The target was a type I restriction modification DNA specificity domain-containing protein from Bacillota.

Target sequence: MKMIKLCDLASYINGYAFKPEDRGDVGLPIIRIQDLTGNAHDLGFYNGEYPPKIEINNGDVLISWSASLGVYVWNRGKALLNQHIFKVVFDKEHIDKNYFVYALMCKLSEMKTKNSWCNYETYYKKRL

Starting nanobody, numbered sequentially along the chain: QVQLQESGGGLVQAGGSLRLSCAVSGITYPLEFKYWYRQAPGKQRELVAIINIARLPMYADSAKGRFTISRDNTKNTVYLQMDNLKPEDTAVYYCNAADDDVDYWGQGTQVTVSS

Every structure and outcome here came from computational prediction, and nothing was measured in a laboratory.

## Variant 1: R55N

The CDR2 replacement R55N scored above the starting design and became the baseline. Binder R55 had only grazed N115 in a target loop, and the asparagine did the same. The replacement removed a positive charge and a long, flexible side chain from the edge of the interface, but the contacts did not explain the gain.

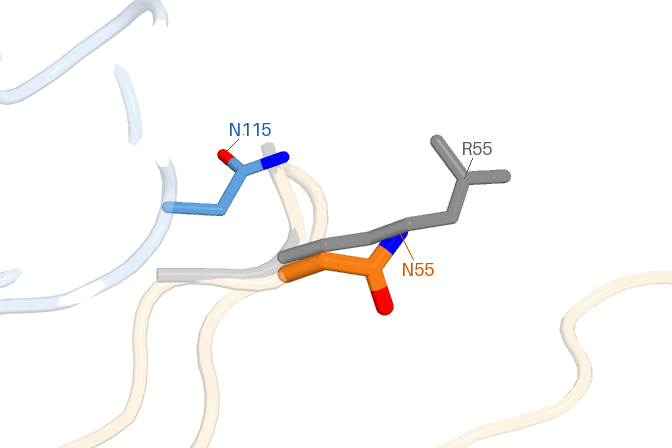
R55N beside target N115, with the old side chain in gray, the new one in orange and the target in blue. These views use one predicted model apiece and draw its polar contacts as dashes; the discussion ignores those that don't recur across predictions.

## Variant 2: N52E

N52E, also in CDR2, was strongly disfavored by the calculation and was dropped. In the baseline, binder N52 lay against target W65 and hydrogen-bonded to the backbone of target W65 and S66. With glutamate, the nanobody could not be placed reliably, so there were no new contacts to interpret. A longer, charged side chain that cannot donate a hydrogen bond was probably a poor match for this stretch of loop backbone.

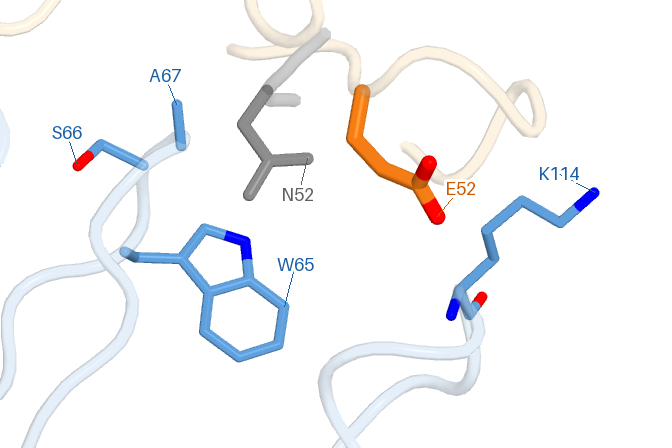
N52E with target W65, S66, A67 and K114.

## Variant 3: L56H

L56H in CDR2 scored below the baseline, so leucine stayed. Binder L56 had rested against target W65, L69, N115 and S116. Histidine preserved the contacts with W65 but gave up the others, instead touching target K112 and hydrogen-bonding to its backbone. Elsewhere, binder P57 met target N115, while binder K64 lost its hydrogen bond to the backbone of target C7. The new polar contact apparently did not make up for leucine's nonpolar fit.

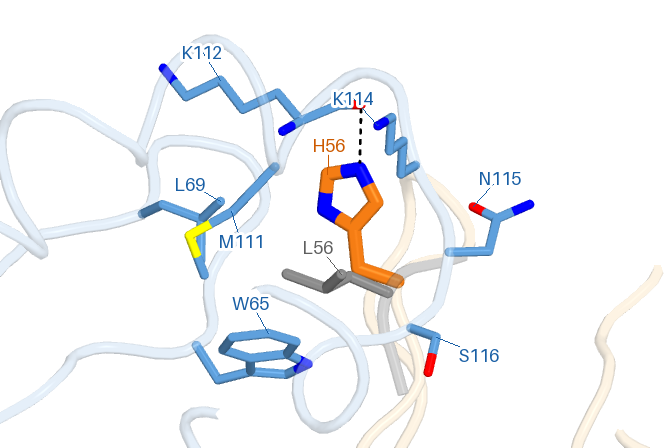
L56H among target W65, L69, K112, N115 and S116.

## Variant 4: F33Y

The CDR1 replacement F33Y was predicted to be very harmful and was not kept. The ring of binder F33 sat among target I33, W65, S66 and H84. Tyrosine added only a hydroxyl group, yet the prediction no longer settled on a dependable complex. The site may have lacked either room for that group or a partner to satisfy it once buried.

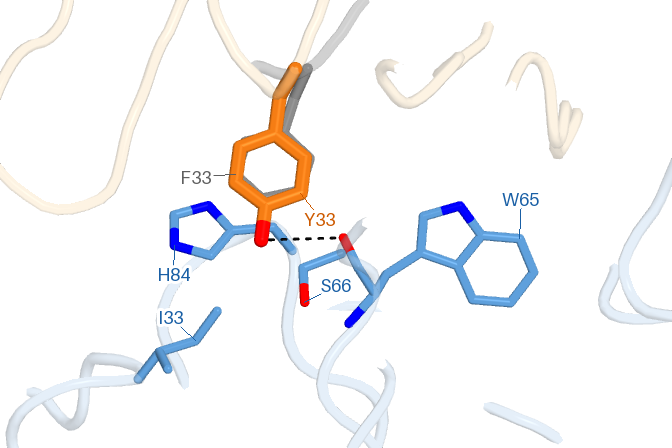
F33Y surrounded by target I33, W65, S66 and H84.

## Variant 5: D103N

D103N in CDR3 scored far above the baseline and was carried forward alongside R55N. Binder D103 had only brushed target F18, P20 and Q83, whereas asparagine hydrogen-bonded to the backbone of F18. The two side chains are nearly the same size, but the amide is neutral and can donate a hydrogen bond, which plausibly suited this target loop.

Neighboring binder residues gained contacts too. The backbones of D100 and D101 bonded to target N82 and R23, respectively, and binder V102 settled against target P20. This closer seating of CDR3 seemed to outweigh the packing lost by binder E32, L56 and D100 against target S66, S116 and Q34, respectively.

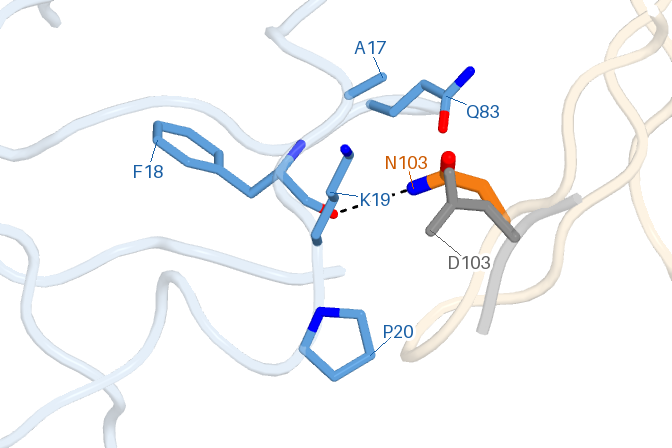
D103N near target A17, F18, K19, P20 and Q83.

## Variant 6: D101Y

D101Y in CDR3 was far inferior to the new baseline by the score and was discarded. Binder D101 had formed a salt bridge with target R32 and a hydrogen bond with target Q34, while its backbone bonded to target R23. Tyrosine merely leaned on Q34. Binder D100 also gained packing on Q34 but lost its bond to target N82, and binder V102 left target P20. Aromatic bulk appeared to be no substitute for a negative charge facing arginine.

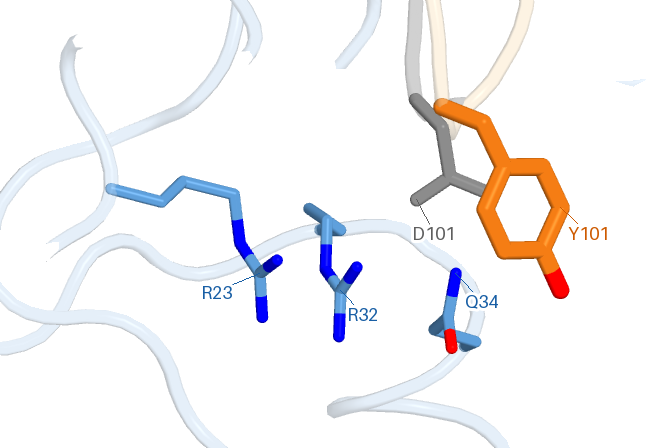
D101Y with target R23, R32 and Q34.

## Variant 7: D100E

The calculation disfavored D100E in CDR3, and the baseline stood. Glutamate preserved the aspartate's hydrogen bonds to the backbone of the helical target residues I33 and Q34. However, it lost the bonds to target N82 and the Q34 side chain, and its packing shifted from target R32 to Q34. Binder F33, K64 and V102 also lost packing on target I33, C118 and P20, respectively. Since the charge was unchanged, the extra methylene group was the likely cause.

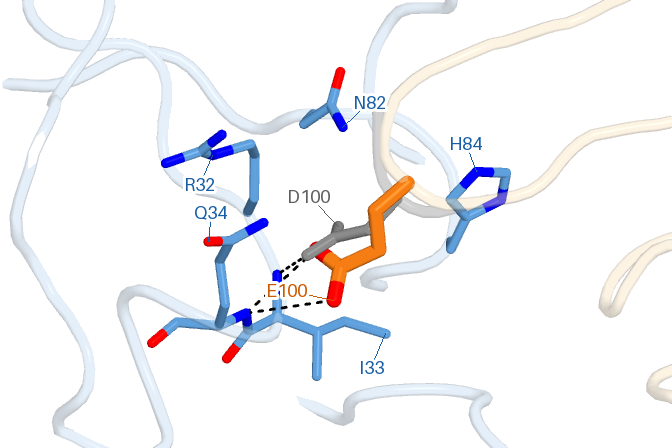
D100E beside target R32, I33, Q34, N82 and H84.

## Variant 8: D99K

With D99K in CDR3, the design scored far below the baseline and was set aside. Binder D99 had hydrogen-bonded to target H84 through its own backbone, which lysine could in principle also do. Even so, the variant yielded no trustworthy arrangement of the two proteins, a result the contacts left unexplained. Reversing the charge might have altered the shape of CDR3 or its attraction to the target's nearby arginines.

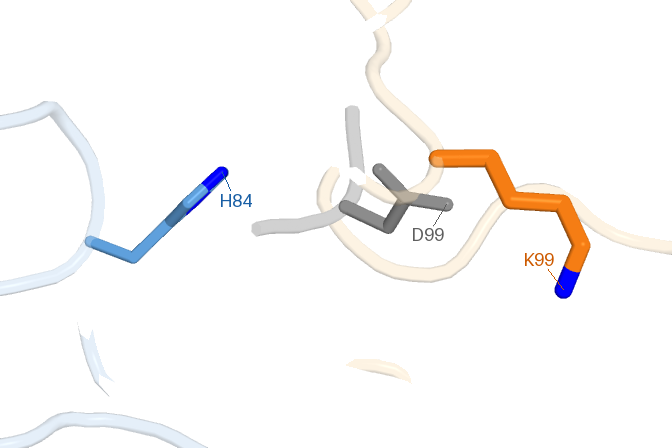
D99K next to target H84.

## Variant 9: F33Q

F33Q in CDR1 was heavily disfavored by the calculation, and phenylalanine was retained. A flexible, polar side chain replaced the ring that had nestled among target I33, W65, S66 and H84, and the binder's position became uncertain. Together with F33Y, this suggested a site sensitive to both shape and polarity, since neither an amide nor a hydroxylated ring could stand in for the plain ring.

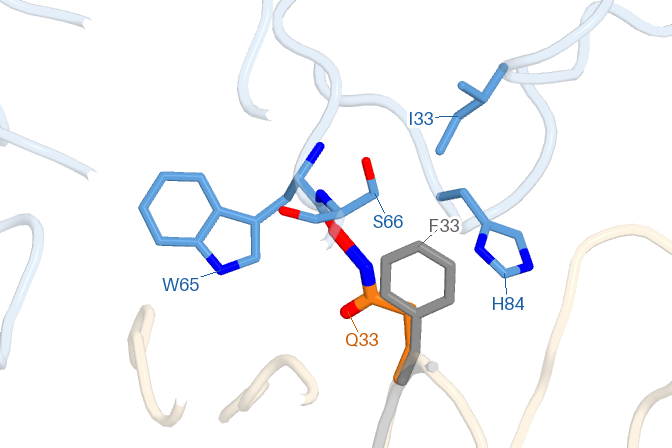
F33Q among target I33, W65, S66 and H84.

## Variant 10: N103Y

The CDR3 replacement N103Y scored far below the baseline and was rejected. Tyrosine lay against target F18 and K19 but lacked asparagine's hydrogen bond to the F18 backbone. The backbone of binder D101 also lost its bond to target R23, and binder V102 parted from target P20. The large ring may have kept this part of CDR3 from seating closely.

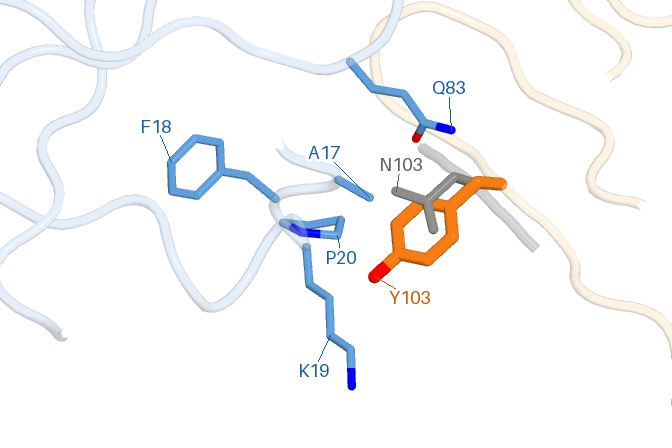
N103Y with target A17, F18, K19, P20 and Q83.

## Variant 11: I50F

I50F in CDR2 was predicted to be severely harmful, so isoleucine remained. Both side chains touched the same target residues, W65 in a loop and F86 in a strand, so the contacts alone did not account for the drop. One possibility was that a larger, rigid ring fitted poorly into space that isoleucine already filled.

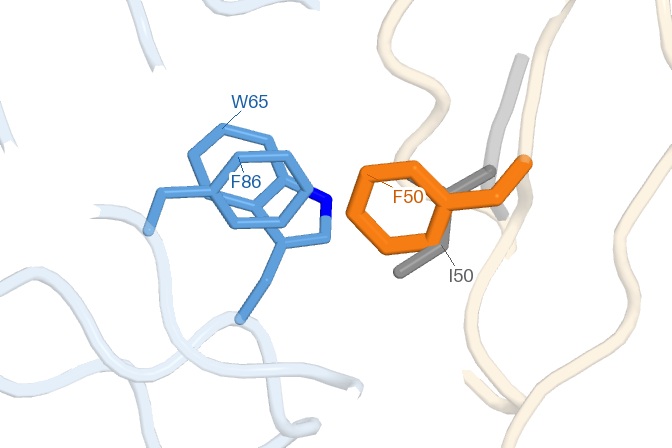
I50F against target W65 and F86.

## Variant 12: M58V

By the score, M58V in CDR2 was greatly inferior to the baseline, and it was not adopted. Binder M58 had reached into an aromatic cluster formed by target Y12, W65, F86 and W117. The valine variant gave no reliable binding geometry. Valine is also hydrophobic, but it is short and branched near the backbone, so it probably lacked the reach and flexibility to fit among these rings.

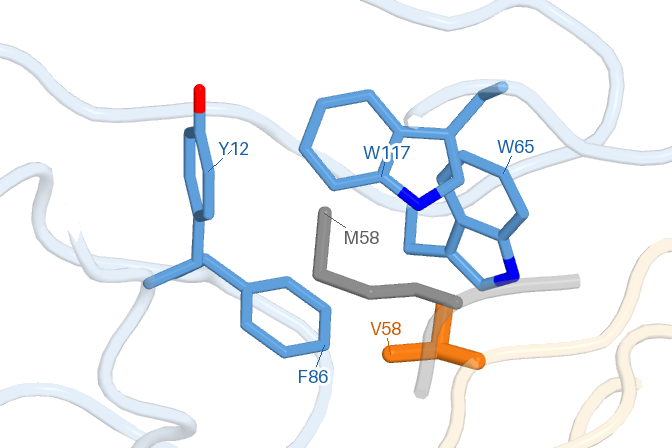
M58V amid target Y12, W65, F86 and W117.

## Variant 13: D101A

The calculation strongly disfavored D101A in CDR3, leaving the baseline unchanged. Alanine made only glancing contact with target P20, and the aspartate's links to target R23, R32 and Q34 disappeared. As with D101Y, binder D100 lost its bond to target N82 and binder V102 came away from P20. Both a small and a large uncharged replacement had now fared badly, which pointed to loss of the carboxylate more than to crowding.

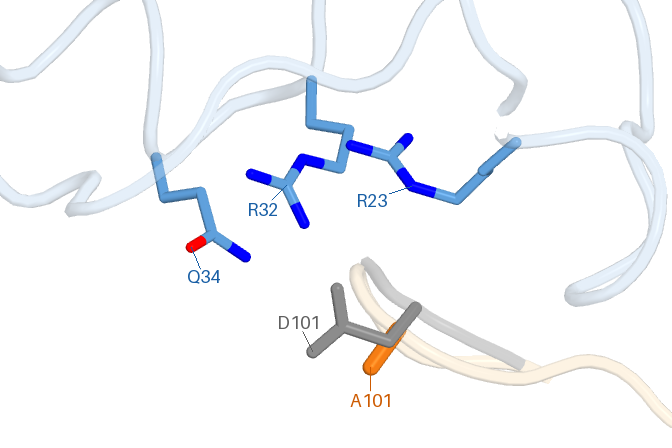
D101A near target R23, R32 and Q34.

## Variant 14: E32Q

E32Q in CDR1 was predicted to be harmful and was not carried forward. Binder E32 had hydrogen-bonded to the backbone of target A67, whereas glutamine only skimmed target S66 and A67. The contact between binder V102 and target P20 was lost as well. With the size almost unchanged, the charged carboxylate was presumably the better hydrogen-bond acceptor for this loop.

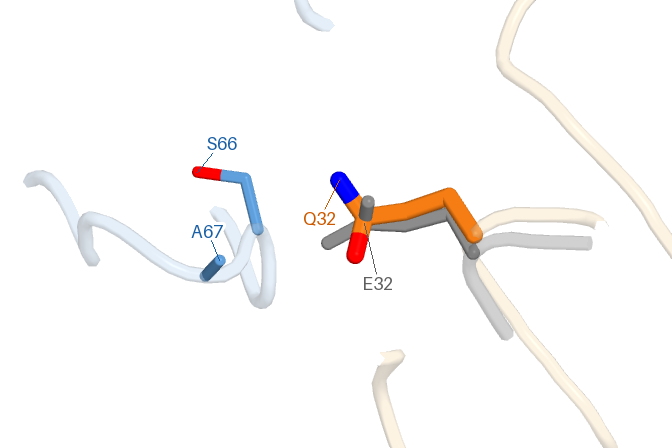
E32Q beside target S66 and A67.

## Variant 15: N103Q

N103Q in CDR3 scored below the baseline, and asparagine was kept. Glutamine still bonded to the backbone of target F18, and it added packing and a hydrogen bond at target A17. Binder D100 also gained packing on target Q34. However, binder D101 lost its bond to target R23, and binder L47 and V102 lost contact with target F86 and P20, respectively. The longer amide seemed to gain local contacts at the expense of the surrounding fit.

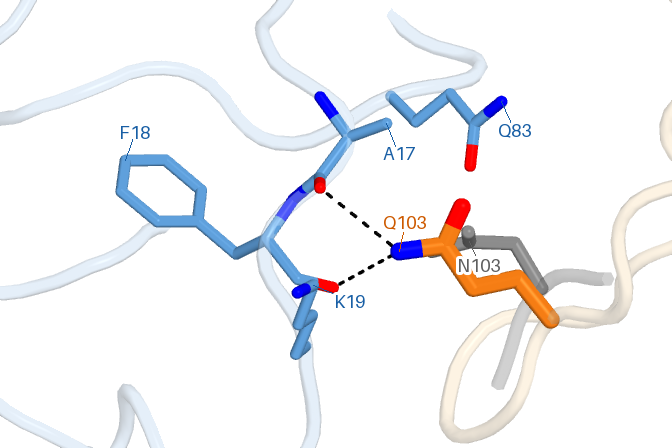
N103Q with target A17, F18, K19 and Q83.

## The resulting design

The best design overall carried R55N+D103N and scored far above the starting nanobody.

Final sequence: QVQLQESGGGLVQAGGSLRLSCAVSGITYPLEFKYWYRQAPGKQRELVAIINIANLPMYADSAKGRFTISRDNTKNTVYLQMDNLKPEDTAVYYCNAADDDVNYWGQGTQVTVSS

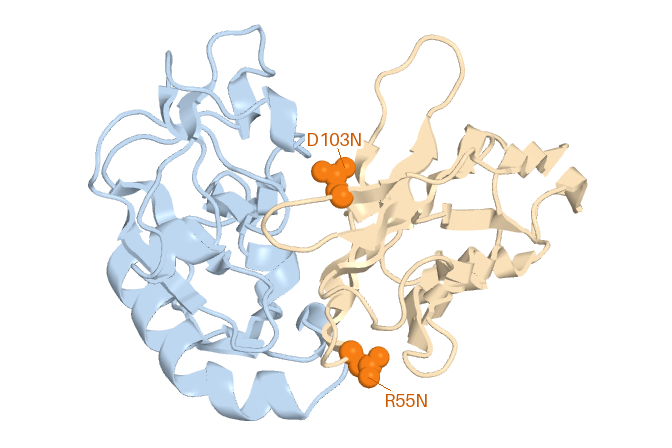
The whole final complex, with the target in pale blue, the binder in pale orange and the R55N+D103N side chains as orange spheres.

The predictions favored a binder with closely fitted nonpolar side chains around target W65 and F86. That meant a plain aromatic ring at binder position 33, a compact aliphatic group at 50, leucine at 56 and a long, flexible methionine at 58. In CDR3, they favored aspartates at 99 to 101, with binder D100 meeting the backbone of target I33 and Q34, and binder D101 pairing with target R32. The target's loop backbone was best matched by short, neutral amides at binder positions 52 and 103 and by a carboxylate at 32. Asparagine was preferred to arginine at the peripheral binder position 55, for no evident structural reason.

The changes to avoid, by these predictions, were adding polarity to the nonpolar patch, enlarging or shortening its side chains, removing the charge at binder positions 32, 99 or 101, and placing an acid at 52 or 103. Even one extra methylene group at binder position 100 or 103 was disfavored, so side-chain length appeared to matter alongside chemistry.